Mutating a minibinder against a DUF3299 domain-containing protein

The target was a DUF3299 domain-containing protein from Acetobacteraceae.

Target sequence: MTARMAAMFGLVLVAAGAAAAQEGELWEPATTTAMAITGRVTFAPDRITFGNRASLPLEPAGEIPNFRAEGQRVTAALYRVTEPANPVLLRGSRLCAQGRPVRAIVVWQPPPIGAAPPGPSRAMAAFSSQTTPQEAEAAGSCGTFHYEVPQPRGPR

Starting binder sequence: QPLTEEDGKRLIKRLRLIFAGDEELYEEFLEAAARGEPLSERIRRKYRHAERYFRLLLQYYRQQA

Predicted starting complex, target first:
């Protein structure tokens, strides 16, 4: 009953097999690096897919309490890249430097500045290190990327 | 809710990330906020979420007056 109920939300996929594996939360890039490197991201607990359709397989690996990002402490989600790689992304870019595979993705929700935004914000950091990072700029960091999650508009 | 000084610093840092490498549009954004003018359509189209940060910047400048 436990973890299966949470997995059922993912498994009650309205999509066919391959599409079900790619279904996830859509992240619109909000910073120049996110726009230039990743584009629109589709994020799911088992896979992150970038704007050019390249992807990395993921496995949830728990939370990092008091993860440090932008001078803030947040609870972040750790994902291990089960098949480490550093694929070519938009405009020939990569998340990490040449020869350094992405081994982990950390995701958090930055605290709002001023009034809360209408939809959720997402940030992620990619790492080439196997060590669990305690901050976005920890050793092995390949960069930090910011996104907004689109919200359905209300009736006109 | 008034923006704190720390909020202002975070806002400026975030705006630099949003407009990194696009100095002309960044300067246009800042000037429009300083003059109380609306954002250009060019900025709205390229940076879809810029309107929210623009409102925050306008609020910050009003607090500085």
């Amino acid at each position: 009953m436990t973890a299966r109920m949470a997995a059922m939300f993912g498994l009650v996929l309205v999509a066919a097999g391959a599409a079900a594996a790619q279904e996830g939360e859509l992240w619109e890039p909000a910073t120049t690096t996110a726009m230039a490197i990743t584009g629109r991201v589709t994020f799911a607990p088992d896979r992150i897919t970038f704007g050019n359709r390249a992807s990395l397989p993921l496995e949830p690996a728990g939370e990092i309490p008091n993860f440090r990002a932008e001078g803030q402490r947040v609870t972040a989600a750790l994902y291990r890249v089960t098949e480490p790689a550093n694929p070519v992304l938009l405009r020939g870019s990569r998340l990490c430097a040449q020869g350094r595979p992405v081994r982990a993705i950390v995701v958090w929700q930055p605290p709002p500045i001023g009034a809360a935004p209408p939809g959720p914000s997402r940030a992620m950091a990619a790492f080439s290190s196997q060590t669990t990072p305690q901050e976005a700029e920890a050793a092995g960091s390949c960069g930090t990327f910011h996104y907004e999650v689109p919200q359905p508009r209300g009736p006109r | 809710q008034p923006l704190t000084e720390e909020d202002g610093k975070r806002l400026i840092k975030r705006l630099r990330l949003i407009f990194a490498g696009d100095e002309e549009l960044y300067e246009e954004f800042l000037e429009a906020a300083a003059r109380g003018e609306p954002l250009s359509e060019r900025i709205r189209r390229k940076y879809r979420h810029a309107e929210r940060y623009f409102r925050l910047l306008l609020q910050y400048y009003r607090q500085q007056a």

All structures and binding outcomes here were computed, not measured.

The first mutant combined Arg10 to Trp, Leu11 to Val and Phe19 to Ser in the binder's first helix, and scored far below the starting baseline. Arg10 had rested against target Gln72 and Ile113 and hydrogen-bonded to the backbone of Pro111 and Pro112, while the other two residues made only glancing contact. The mutant could not be placed reliably, so the loss of those bonds was only a plausible cause.

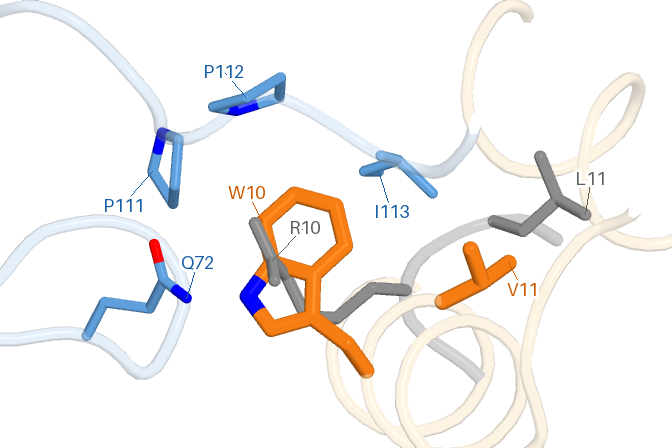
Arg10 to Trp and Leu11 to Val near target Gln72, Pro111, Pro112 and Ile113, with old side chains gray, new ones orange and target residues blue. These views use one predicted model apiece and draw its polar contacts as dashes; the description keeps to bonds found in a majority of the models.

Leu17 to Ile, in the same helix, left predicted binding essentially unchanged. Leucine had brushed target Thr31, Thr32 and Glu70. Isoleucine packed against Glu70, but binder Arg52 lost contact with target Pro117, suggesting that gains and losses cancelled.

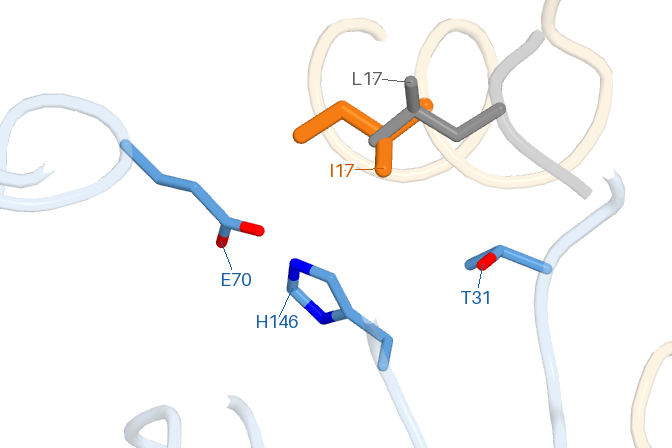
Leu17 to Ile near target Thr31, Glu70 and His146.

His49 to Phe, in the fourth helix, gave a better predicted binder and became the baseline. Histidine had leaned on target Glu148, whereas phenylalanine also reached Glu28 and Ala30. The larger, less polar ring probably covered this patch more fully.

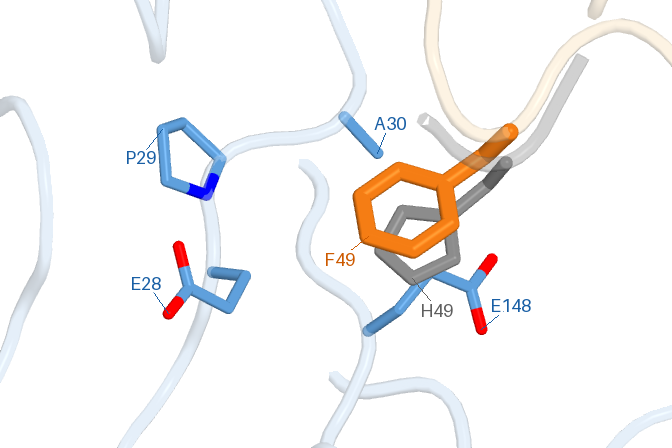
His49 to Phe near target Glu28, Ala30 and Glu148.

Arg10 to Glu, Leu17 to Ile and Lys46 to Arg together came out behind in the prediction. Glu10 hydrogen-bonded to target Gln72, but a carboxylate could not replace arginine as a donor to the Pro111 and Pro112 backbone. Binder Arg14 also lost its salt bridge to target Glu70, while position 46, in the third helix, stayed peripheral.

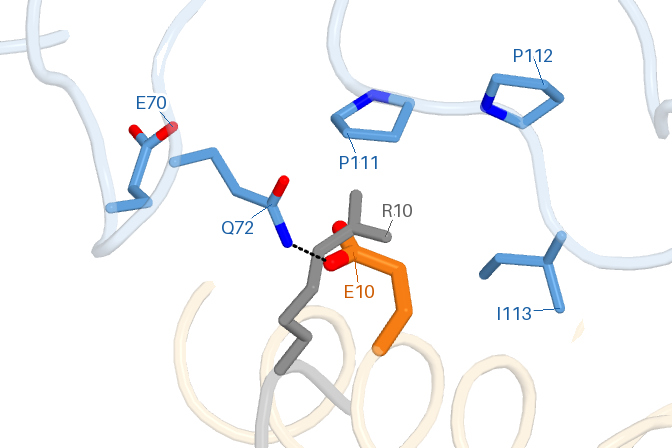
Arg10 to Glu near target Gln72, Pro111 and Pro112.

With Arg10 to Tyr, Leu17 to Gln and Arg52 to His, predicted binding was greatly reduced. Tyr10 touched target Ile113 without arginine's backbone bonds, and His52, in the fourth helix, lacked the salt bridge to target Glu148. A new hydrogen bond from Gln17 to target Glu70 apparently did not compensate.

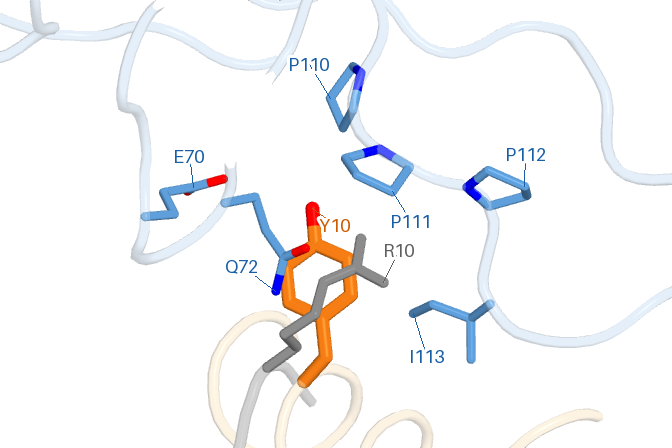
Arg10 to Tyr near target Pro111, Pro112 and Ile113.

Leu3 to Gln, in the binder's opening loop, was expected to reduce affinity. Leucine had grazed target Gly114, and the polar glutamine made no lasting contact. So small a difference explained little.

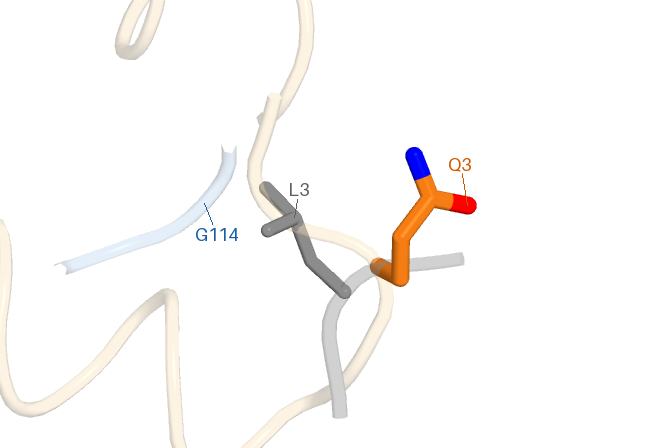
Leu3 to Gln near target Gly114.

Leu17 to Ile, now alongside Phe49, scored below the baseline. Isoleucine kept leucine's contact with target His146 and added Glu70, but neighboring binder Ile18 lost its backbone hydrogen bonds to target Thr32. Branching close to the main chain may have disturbed that fit, making a previously neutral mutation costly.

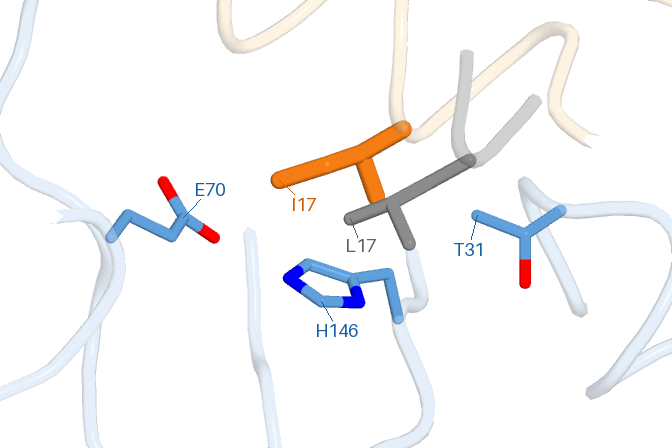
Leu17 to Ile beside target Thr31, Glu70 and His146.

Leu3 to Tyr, Phe49 to Glu and Arg52 to Lys made a much poorer predicted binder, with no dependable placement. Glutamate replaced a ring that had lain against target Glu28 and Glu148, so charge repulsion may have contributed, though the three effects could not be separated.

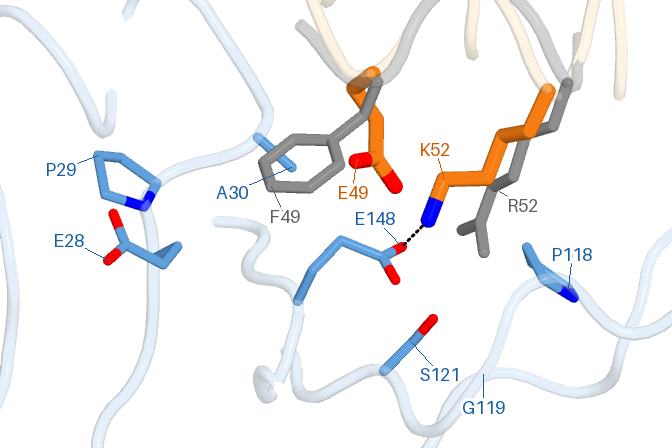
Phe49 to Glu and Arg52 to Lys near target Glu28, Ala30, Pro118 and Glu148.

Glu6 to Asp, Asp7 to Glu and Phe19 to Thr, all in the first helix, greatly improved predicted binding and were carried forward as the new baseline. The shorter Asp6 gave up a hydrogen bond to target Gln72, while the longer Glu7 gained one to the backbone of target Gly114. Thr19, like phenylalanine, only skimmed target Thr32. Nearby, binder Arg14 gained packing against target Glu70 and Ile113 and a bond to the Pro111 backbone, suggesting a better seated helix.

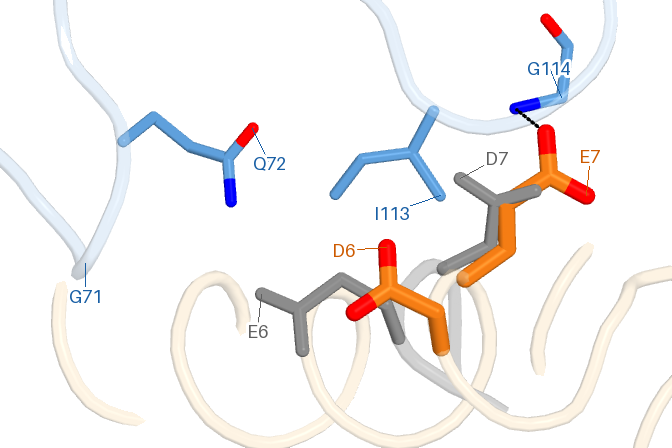
Asp7 to Glu and Glu6 to Asp near target Gln72, Ile113 and Gly114.

Arg52 to Phe scored about level with this baseline and was not kept. Arginine had by now been hydrogen-bonding to the backbone of target Ile113 and Ala115 and touching Pro117. Phenylalanine instead lay along Ala115 through Pro118, where nonpolar packing seemed a fair exchange for those bonds.

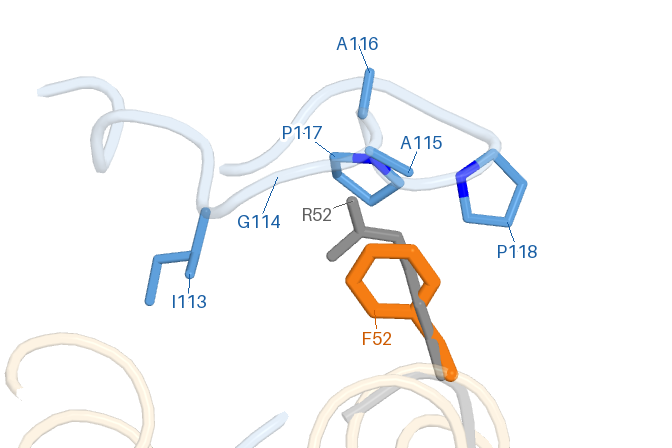
Arg52 to Phe near target Ile113 through Pro118.

Arg14 to Ile, in the first helix, fell far behind in the prediction. Arginine had formed a salt bridge with target Glu70, bonded to the Pro111 backbone and packed against Ile113 and His146. The mutant's position was uncertain, but a short hydrocarbon could supply neither that reach nor that charge.

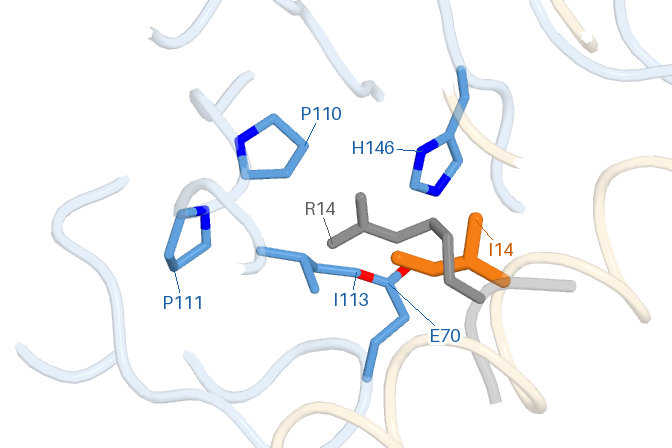
Arg14 to Ile near target Glu70, Pro111, Ile113 and His146.

Lys13 to Arg, Thr19 to Phe and Ala20 to Glu were together expected to reduce affinity sharply. Arg13 gained a bond to the backbone of target Glu70, Phe19 remained marginal, and Glu20 kept its backbone bond to target Thr32. However, binder Arg14 lost its packing on target Glu70 and Ile113 and its Pro111 bond, which may have outweighed the gains.

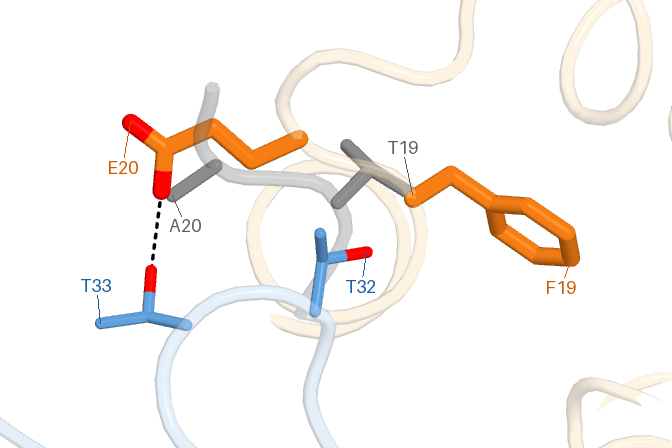
Ala20 to Glu and Thr19 to Phe near target Thr32 and Thr33.

Leu17 to Phe scored far below the baseline. Both side chains touched target Thr31, Thr144 and His146, but binder Ala20 lost its bond to target Thr32, and binder Tyr47 came away from target Thr32 and Met35. The bulkier ring probably wedged that side of the interface open.

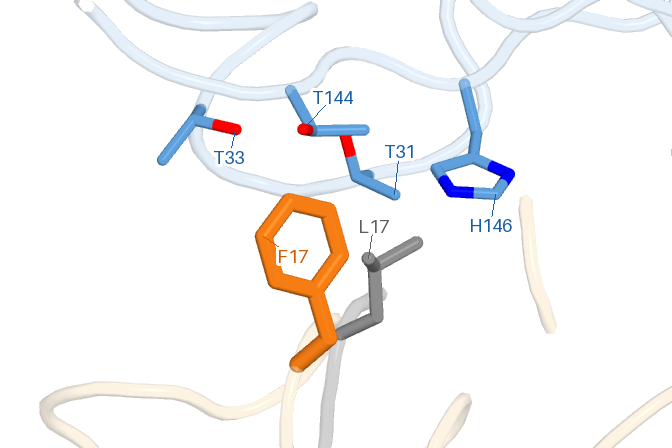
Leu17 to Phe near target Thr31, Thr144 and His146.

Reverting Glu7 to Asp produced a much poorer predicted binder. With the same charge but one methylene fewer, aspartate lost the bond to the target Gly114 backbone, and binder Arg14 and Arg52 also lost bonds to that loop. This isolated Glu7 as important to the earlier triple mutant, most likely through its reach.

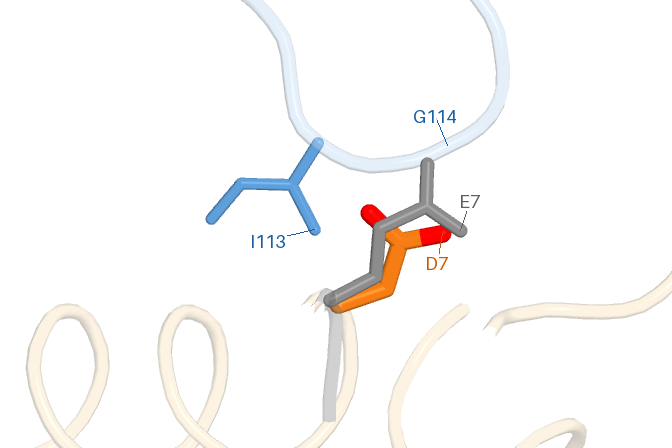
Glu7 to Asp near target Ile113 and Gly114.

After Leu3 to Thr, predicted binding was severely reduced and no reliable complex emerged. Leucine's faint contact with target Gly114 did not account for this; it may instead have supported the binder's own fold.

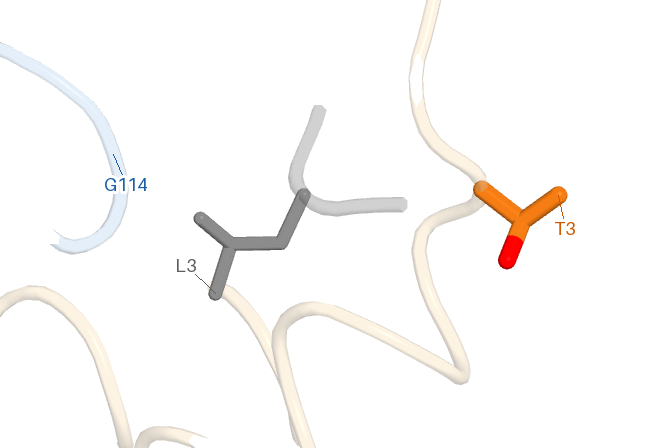
Leu3 to Thr, overlaid on the earlier design's pose, near target Gly114.

Leu3 to Ala, Ala20 to Pro and Phe49 to Ile came out far behind in the prediction, without a trustworthy placement. The mutant lacked the ring that had covered target Ala30, Thr31 and Met35, and proline constrained a loop backbone that had bonded to target Thr32. Either change, or the loss of Leu3, could have contributed.

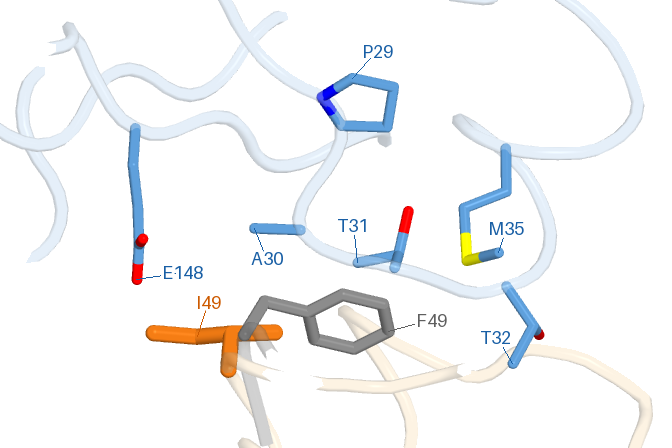
Phe49 to Ile, overlaid on the earlier design's pose, near target Ala30, Thr31 and Met35.

Lys13 to Ala, Thr19 to Phe and Glu24 to Ala scored below the baseline. None of these positions made substantial target contact before or after, yet binder Arg14 again lost its packing on target Glu70 and Ile113 and its Pro111 bond. Both mutants restoring Phe19 shared this pattern, hinting at an indirect effect, although neither isolated it.

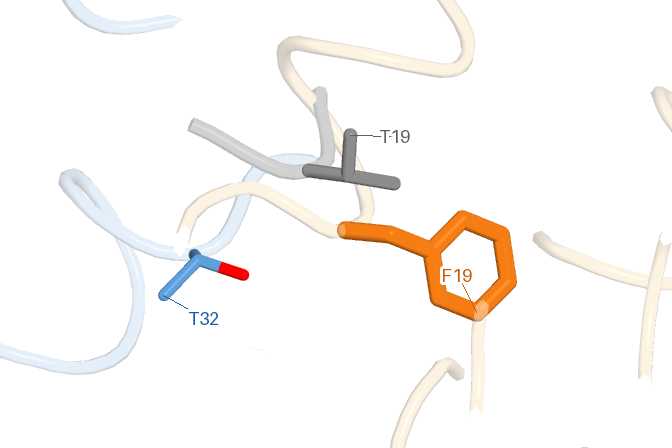
Thr19 to Phe near target Thr32.

Ala20 to Leu, in the loop after the first helix, was expected to reduce affinity greatly. The backbone bond to target Thr32 disappeared, leucine hardly reached Thr32 and Thr33, and binder Arg14 lost contacts too. A bulky residue here may have shifted the whole helix.

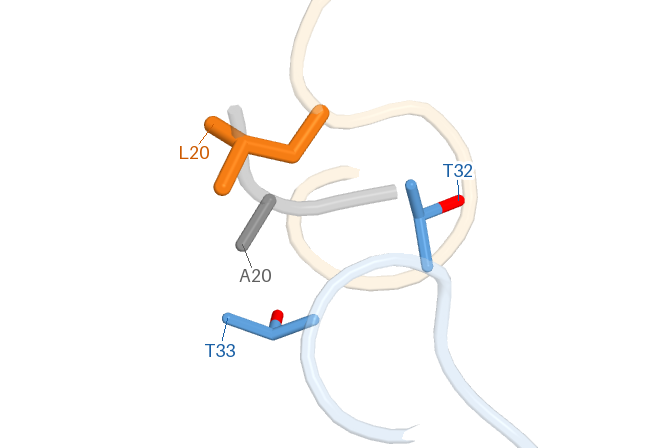
Ala20 to Leu near target Thr32 and Thr33.

Leu3 to Ile, Phe49 to Glu and Leu56 to Val scored far below the baseline, and the binding arrangement was unresolved. Phe49 had covered target Ala30, Thr31 and Met35, and Leu56, in the same helix, had met target Ile113. A charge and a shorter side chain probably suited these largely nonpolar surfaces poorly, though Ile3 may also have mattered.

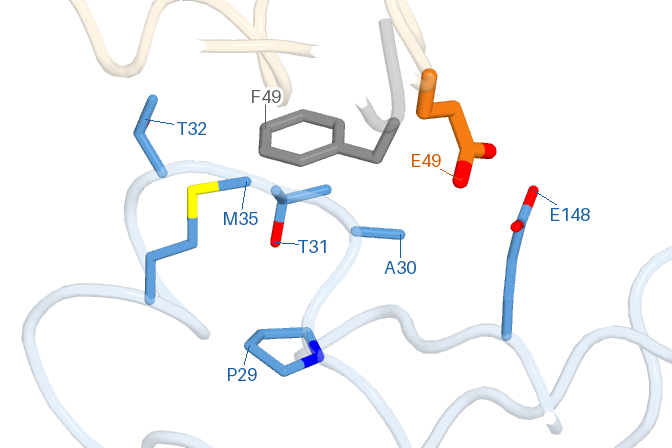
Phe49 to Glu near target Ala30, Thr31, Met35 and Glu148.

The best design overall carried Glu6 to Asp, Asp7 to Glu, Phe19 to Thr and His49 to Phe. It was a far better predicted binder than the start, with a confidently modelled interface.

Final binder sequence: QPLTEDEGKRLIKRLRLITAGDEELYEEFLEAAARGEPLSERIRRKYRFAERYFRLLLQYYRQQA

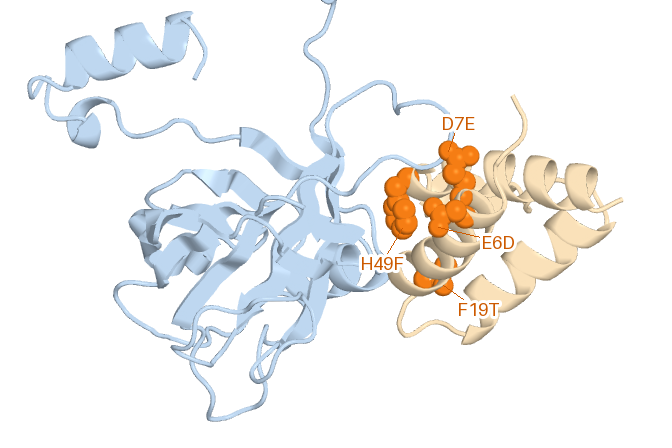
The final complex, with the target pale blue, the binder pale orange and side chains that differ from the start as orange spheres.

The predictions favored long polar side chains that reached the backbone of the target loop from Pro111 to Ala115: binder Glu7, Arg10 and Arg14, the last also pairing with target Glu70. Position 52 accepted either arginine's hydrogen bonds or phenylalanine's packing. They also favored fitted hydrophobic contacts, with Leu17 against target Thr31, Thr144 and His146, and Phe49 over target Ala30, Thr31 and Met35. Binder Tyr47 and Leu56 added packing, though neither was tested alone, and the backbones of Ile18 and Ala20 held target Thr32.

The predictions argued against shortening Glu7, replacing Arg10 or Arg14, or putting isoleucine or phenylalanine at position 17 or leucine at position 20. Glutamate at 49 and a return to phenylalanine at 19 were also disfavored, but appeared only alongside other mutations. Leu3 was best left alone, however little of the target it touched.